# Antibody substitutions at the surface of a WGR domain-containing protein

The target was a WGR domain-containing protein, possibly a single domain of it: MTSRMIGDFRVRCSVAQEDEQGYRVQIWTRRVGGTAPEKCWTVPGQAPFSSLHEAEQESRQLFQGINGVRFNGEPEFAHASA

The starting antibody Fv, with heavy and light chains each numbered sequentially, was: VH: QITLKESGPTLVKPTQTLTLTCTVSGFSVSDIAVNWIRQPPGKALEWLGVIEISGRKYYNAAFMSRLTITKDNSKNQVVLTMNNMDPVDTATYYCARLNVESTGNLWDYWGQGTLVTVSS VL: DIQMTQSPSSLSASVGDRVTITCKASQDVRNDFAWYQQKPGKAPKLLIYDATNRATGVPDRFSGSGYGTDFTFTISSLQPEDIATYFCQQYYDVPLTFGQGTKLEIK

All structures and binding effects described here, however believable, were computed rather than measured.

## Around target Asp8, Arg31 and Phe71

The first mutant changed heavy glutamate 52 to leucine, light arginine 30 to alanine and light leucine 96 to glutamate. It ranked far lower than the start. Heavy Glu52 had formed a salt bridge with target Arg31, while light Arg30 and Leu96 had rested against target Trp41 and Phe71, respectively. No reliable binding geometry emerged, but removing an ion pair and putting charge beside a nonpolar ring were plausible costs.

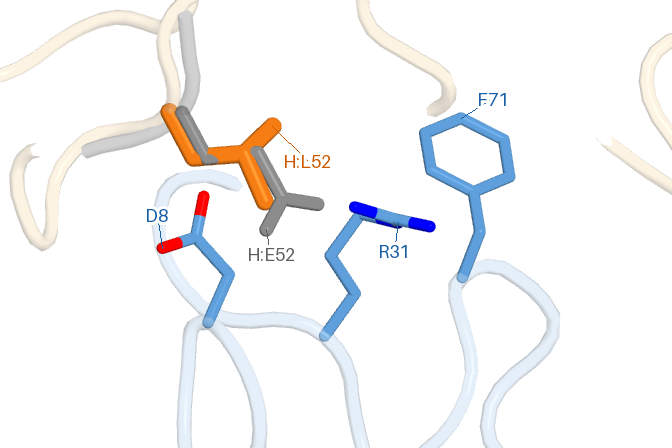
Heavy glutamate 52 to leucine, overlaid on the earlier pose, with the old side chain gray, the new one orange and target Asp8, Arg31 and Phe71 blue. Here and below, any dashes link polar atoms that lie close in one sampled model; the text follows the consensus of the predictions, so the two can differ.

Changing heavy arginine 56 to lysine and light valine 94 to leucine was strongly disfavored by the calculation. The arginine had hydrogen-bonded to the backbone of target Val69, and the valine had touched target Phe71. Although both substitutions were conservative, the antibody could no longer be placed with confidence.

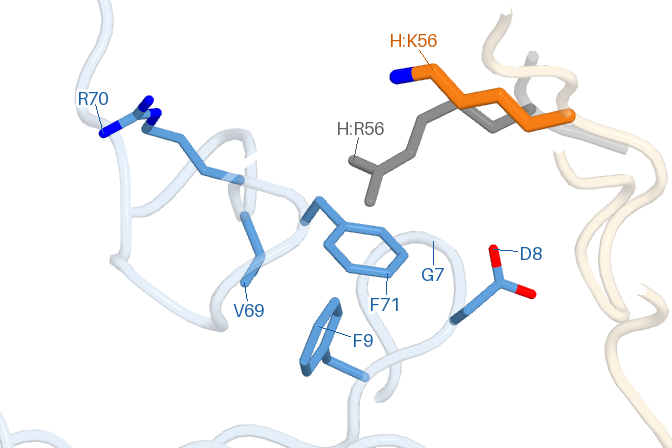
Heavy arginine 56 to lysine, with target Val69, Arg70 and Phe71.

Heavy glutamate 101 to leucine with light valine 94 to phenylalanine was far inferior by the score. The glutamate had lain against target Arg31, and the new contacts were uncertain. Both enlargements of light Val94 had now accompanied large setbacks, suggesting limited room beside target Phe71.

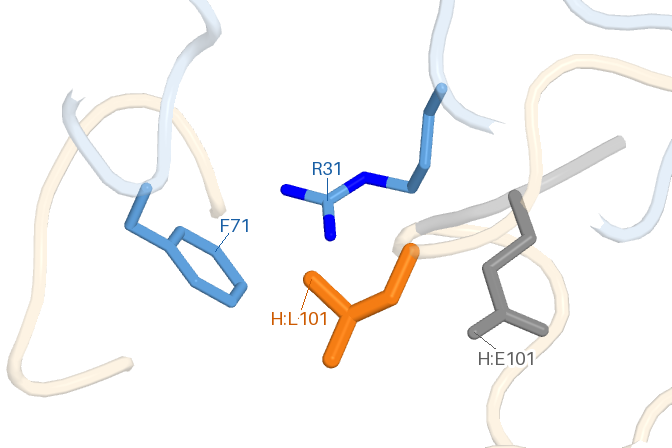
Heavy glutamate 101 to leucine, overlaid on the earlier pose near target Arg31 and Phe71.

Heavy glutamate 52 to phenylalanine plus heavy threonine 103 to asparagine ranked much lower. The threonine had only grazed target Thr35, so losing the glutamate's salt bridge seemed the likelier cause, though no dependable structure confirmed this.

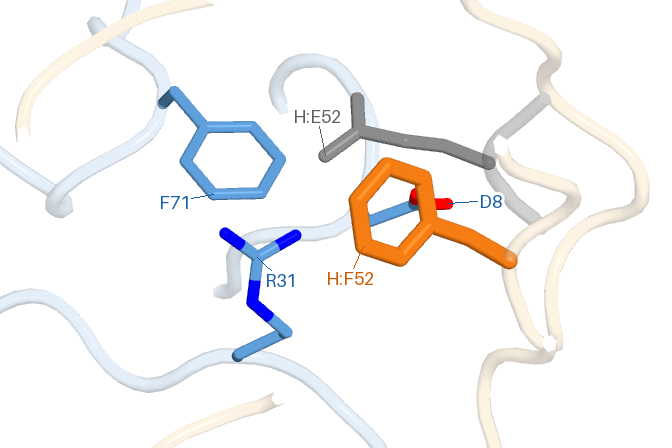
Heavy glutamate 52 to phenylalanine, with target Asp8, Arg31 and Phe71.

Heavy isoleucine 53 to histidine and heavy serine 102 to asparagine were together computed to be very unfavorable. The isoleucine had nestled against target Asp8 and Val32, its backbone hydrogen-bonding to that aspartate, whereas the serine had merely brushed target Gly34. The mutant's placement was unresolved, but a polar ring may have suited the isoleucine's niche poorly.

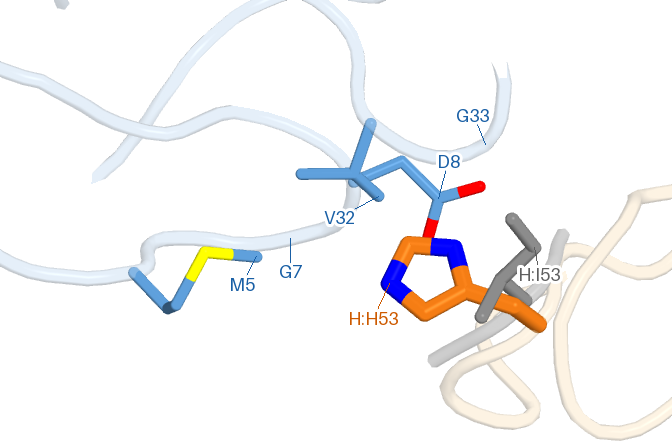
Heavy isoleucine 53 to histidine, overlaid on the earlier pose near target Asp8 and Val32.

Heavy serine 54 to lysine with heavy glutamate 101 to glutamine ranked lower. The lysine kept the backbone hydrogen bond to target Asp8 but lost the one from the serine hydroxyl. The glutamine still leaned on target Arg31, and the heavy Gly104 backbone gained a bond to target Thr35, leaving the missing hydroxyl as a likely cost.

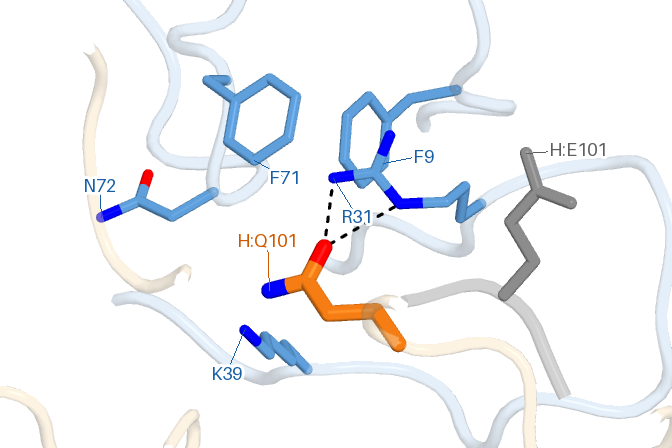
Heavy glutamate 101 to glutamine, with target Arg31, Lys39 and Phe71.

The next mutant, heavy isoleucine 53 to aspartate with light aspartate 93 to tyrosine, was heavily disfavored by the calculation. Its geometry was unreliable, but it probably brought negative charge near target Asp8, and it removed the carboxylate that had paired with target Arg70.

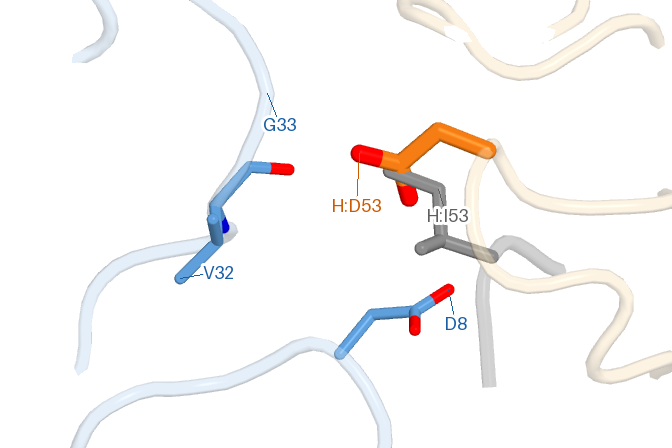
Heavy isoleucine 53 to aspartate, with target Asp8, Val32 and Gly33.

Combining heavy glutamate 52 to lysine, heavy serine 54 to isoleucine and light tyrosine 91 to threonine was inferior by the score. The tyrosine had scarcely reached target Phe71. No clear arrangement emerged, though depriving target Arg31 and Asp8 of side-chain partners plausibly mattered more.

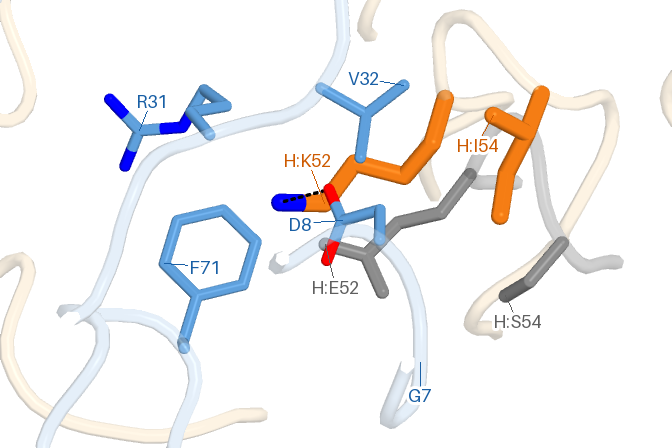
Heavy glutamate 52 to lysine and serine 54 to isoleucine, with target Gly7, Asp8 and Arg31.

Heavy tyrosine 58 to leucine, heavy glutamate 101 to tryptophan and light leucine 96 to tryptophan together ranked far lower. Heavy Tyr58 and light Leu96 had both pressed against target Phe71. Bulky tryptophans may have crowded that ring and target Arg31, but the model was too uncertain to tell.

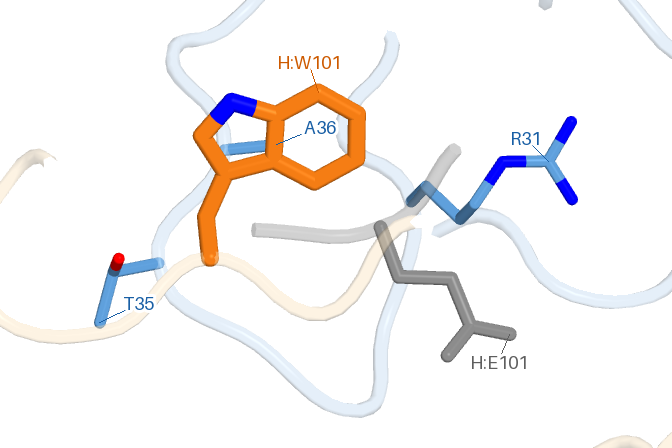
Heavy glutamate 101 to tryptophan, overlaid on the earlier pose near target Arg31, Thr35 and Ala36.

## Heavy CDR3 and the target loop after Arg31

Heavy arginine 56 to lysine, heavy threonine 103 to asparagine and light tyrosine 91 to glycine together ranked higher than the start, giving the best design so far. The antibody shifted, and the asparagine hydrogen-bonded to the backbone of target Arg31 and Pro37. Heavy Leu98 and Asn105 also engaged target Arg31, and heavy Val100 bonded backbone to backbone with target Thr35.

Neither the lysine nor the glycine held a lasting contact, and heavy CDR2 lost its bond to target Val69 and packing against target Gly7 and Val32. The lysine and asparagine had each appeared in lower-ranked mutants, so credit belonged to the combination.

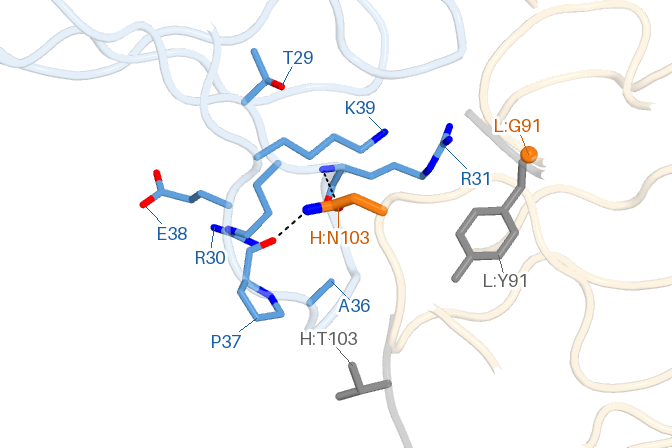
Heavy threonine 103 to asparagine and light tyrosine 91 to glycine, with the old antibody overlaid on the new pose near target Arg31, Pro37 and Lys39.

On that background, heavy isoleucine 32 to glutamine with heavy valine 100 to proline was computed to be favorable, and both were carried forward. The isoleucine had lacked a stable partner, whereas the glutamine hydrogen-bonded to the backbone of target Gly33. The proline's backbone bonded to those of target Thr35 and now Ala36, perhaps because its ring steadied heavy CDR3. Heavy Asn103 lost its bond to target Arg31.

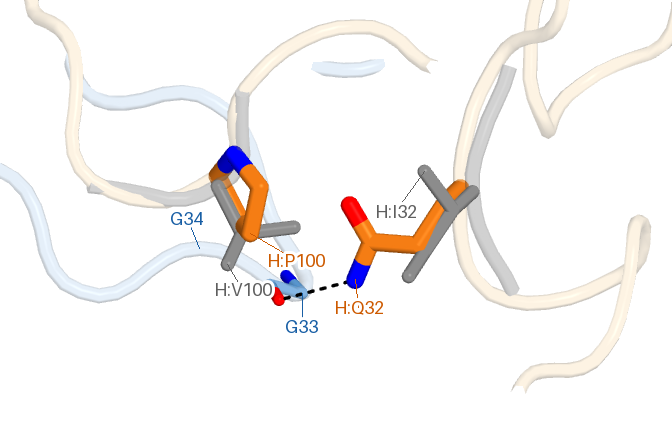
Heavy valine 100 to proline and isoleucine 32 to glutamine, with target Gly33 and Gly34.

## Heavy CDR2, the light loops and their surroundings

Heavy glutamate 52 to phenylalanine with light tyrosine 92 to asparagine ranked lower than the best design so far. The phenylalanine still touched target Asp8 and Phe71 but could not form the salt bridge to target Arg31. The asparagine bonded to target Asn72 but gave up the tyrosine's contact with target Trp41. Heavy Val50 and Asn103 also lost contacts, and new heavy CDR3 hydrogen bonds to target Arg31 apparently did not compensate.

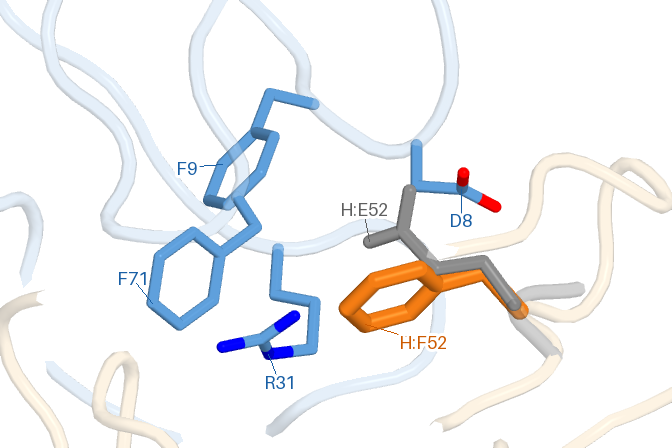
Heavy glutamate 52 to phenylalanine, with target Asp8, Phe9, Arg31 and Phe71.

Light arginine 30 to glycine with light glycine 91 to glutamate was markedly inferior by the score. The arginine had bonded to the backbone of target Cys40 and lain along target Trp41, while light Gly91 had only skimmed target Asn72. Losing the arginine's reach may have hurt, although the new complex was poorly defined.

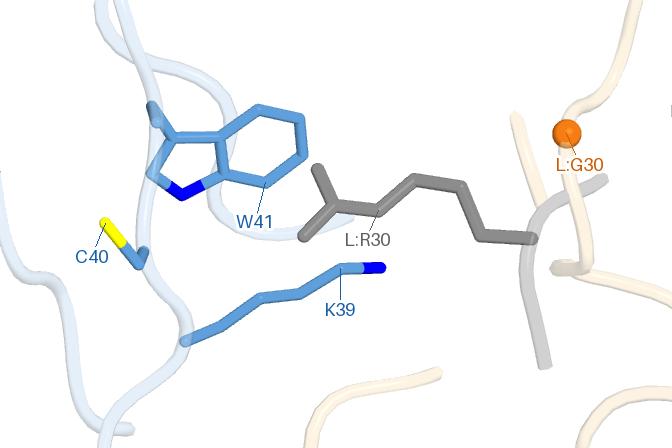
Light arginine 30 to glycine, with target Lys39, Cys40 and Trp41.

Heavy glutamate 52 to glutamine, heavy asparagine 105 to serine and light aspartate 32 to lysine were jointly computed to be highly unfavorable. The acids had paired with target Arg31 and Lys39, respectively, and the asparagine had linked target Arg31 and Phe71. Without a trustworthy structure, lost charge pairing remained a reasonable inference.

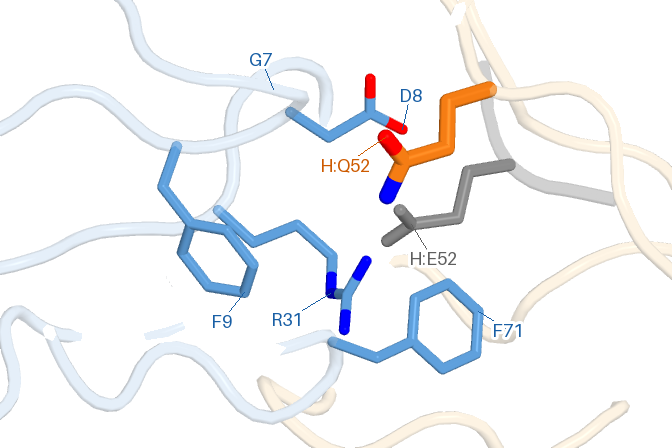
Heavy glutamate 52 to glutamine, with target Asp8, Arg31 and Phe71.

A heavy-chain mutant changing glutamate 52 to arginine, serine 54 to threonine and tyrosine 58 to threonine ranked far lower. The glutamate had sat near the like-charged target Asp8, and arginine made a salt bridge there instead of to target Arg31. Heavy Thr54 lost the backbone bond to target Asp8, and heavy Thr58 no longer reached target Phe71. Relieving an apparent repulsion seemingly did not repay those losses.

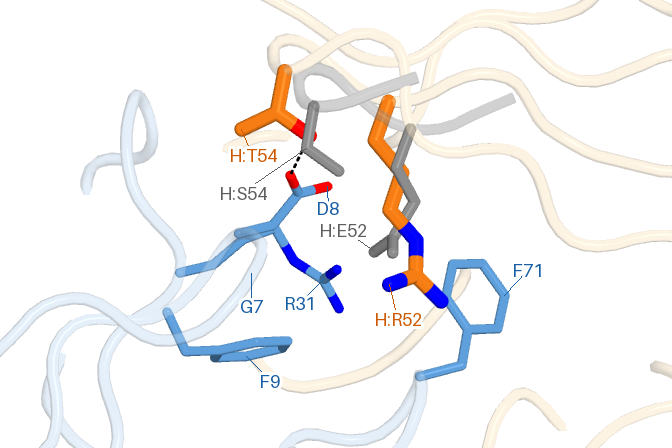
Heavy glutamate 52 to arginine and serine 54 to threonine, with target Asp8, Arg31 and Phe71.

Heavy leucine 106 to alanine with light valine 29 to isoleucine was favored by the calculation and retained. Neither position contacted the target consistently, before or after. Heavy Leu98 newly met target Phe71, hinting at indirect repacking, but the contacts explained little more.

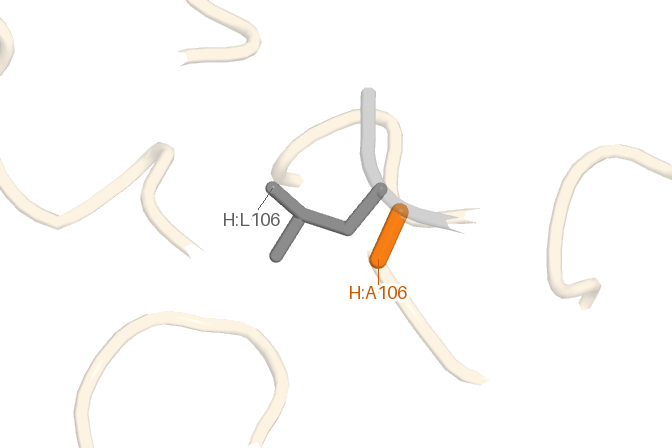
Heavy leucine 106 to alanine, with no target residue near enough to draw.

Heavy glutamine 32 to leucine, light arginine 30 to tyrosine and light leucine 96 to tyrosine were together strongly disfavored by the calculation. They removed the side chains that had bonded to the target backbone at Gly33 and Cys40, and possibly crowded target Phe71. The resulting arrangement was uncertain.

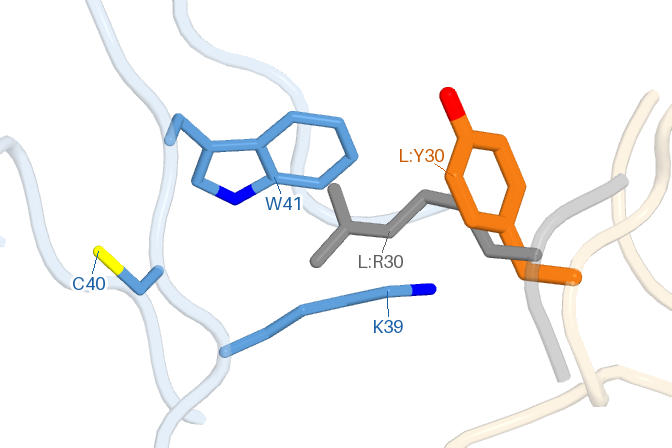
Light arginine 30 to tyrosine, with target Lys39, Cys40 and Trp41.

## The whole interface

The overall best design ranked far higher than the start and had a confidently predicted interface. Its substitutions gave it heavy Gln32, Lys56, Pro100, Asn103 and Ala106, and light Ile29 and Gly91.

Its sequence was: VH: QITLKESGPTLVKPTQTLTLTCTVSGFSVSDQAVNWIRQPPGKALEWLGVIEISGKKYYNAAFMSRLTITKDNSKNQVVLTMNNMDPVDTATYYCARLNPESNGNAWDYWGQGTLVTVSS VL: DIQMTQSPSSLSASVGDRVTITCKASQDIRNDFAWYQQKPGKAPKLLIYDATNRATGVPDRFSGSGYGTDFTFTISSLQPEDIATYFCQQGYDVPLTFGQGTKLEIK

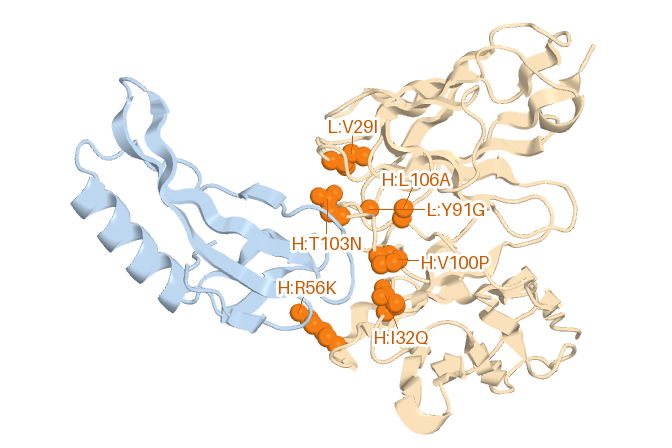
The final complex, with the target pale blue, the antibody pale orange and side chains differing from the start as orange spheres.

Because substitutions always came in groups, preferences at single positions remained inferences. The predictions favored acids at heavy 52 and light 32, facing target Arg31 and Lys39, with nonpolar heavy Ile53 and small, polar heavy Ser54 beside target Asp8. They favored a largely hydrophobic cradle for target Phe71, built from heavy Val50, Tyr58 and Leu98 and light Val94 and Leu96. They also favored hydrogen bonds to the target backbone, supplied by amides at heavy 32, 103 and 105, the main chain of heavy Pro100, and light Arg30.

The changes to avoid, by these predictions, were replacing heavy Glu52 or light Arg30, making heavy 53 polar, shrinking heavy Tyr58 and adding bulk or charge where the light chain met target Phe71.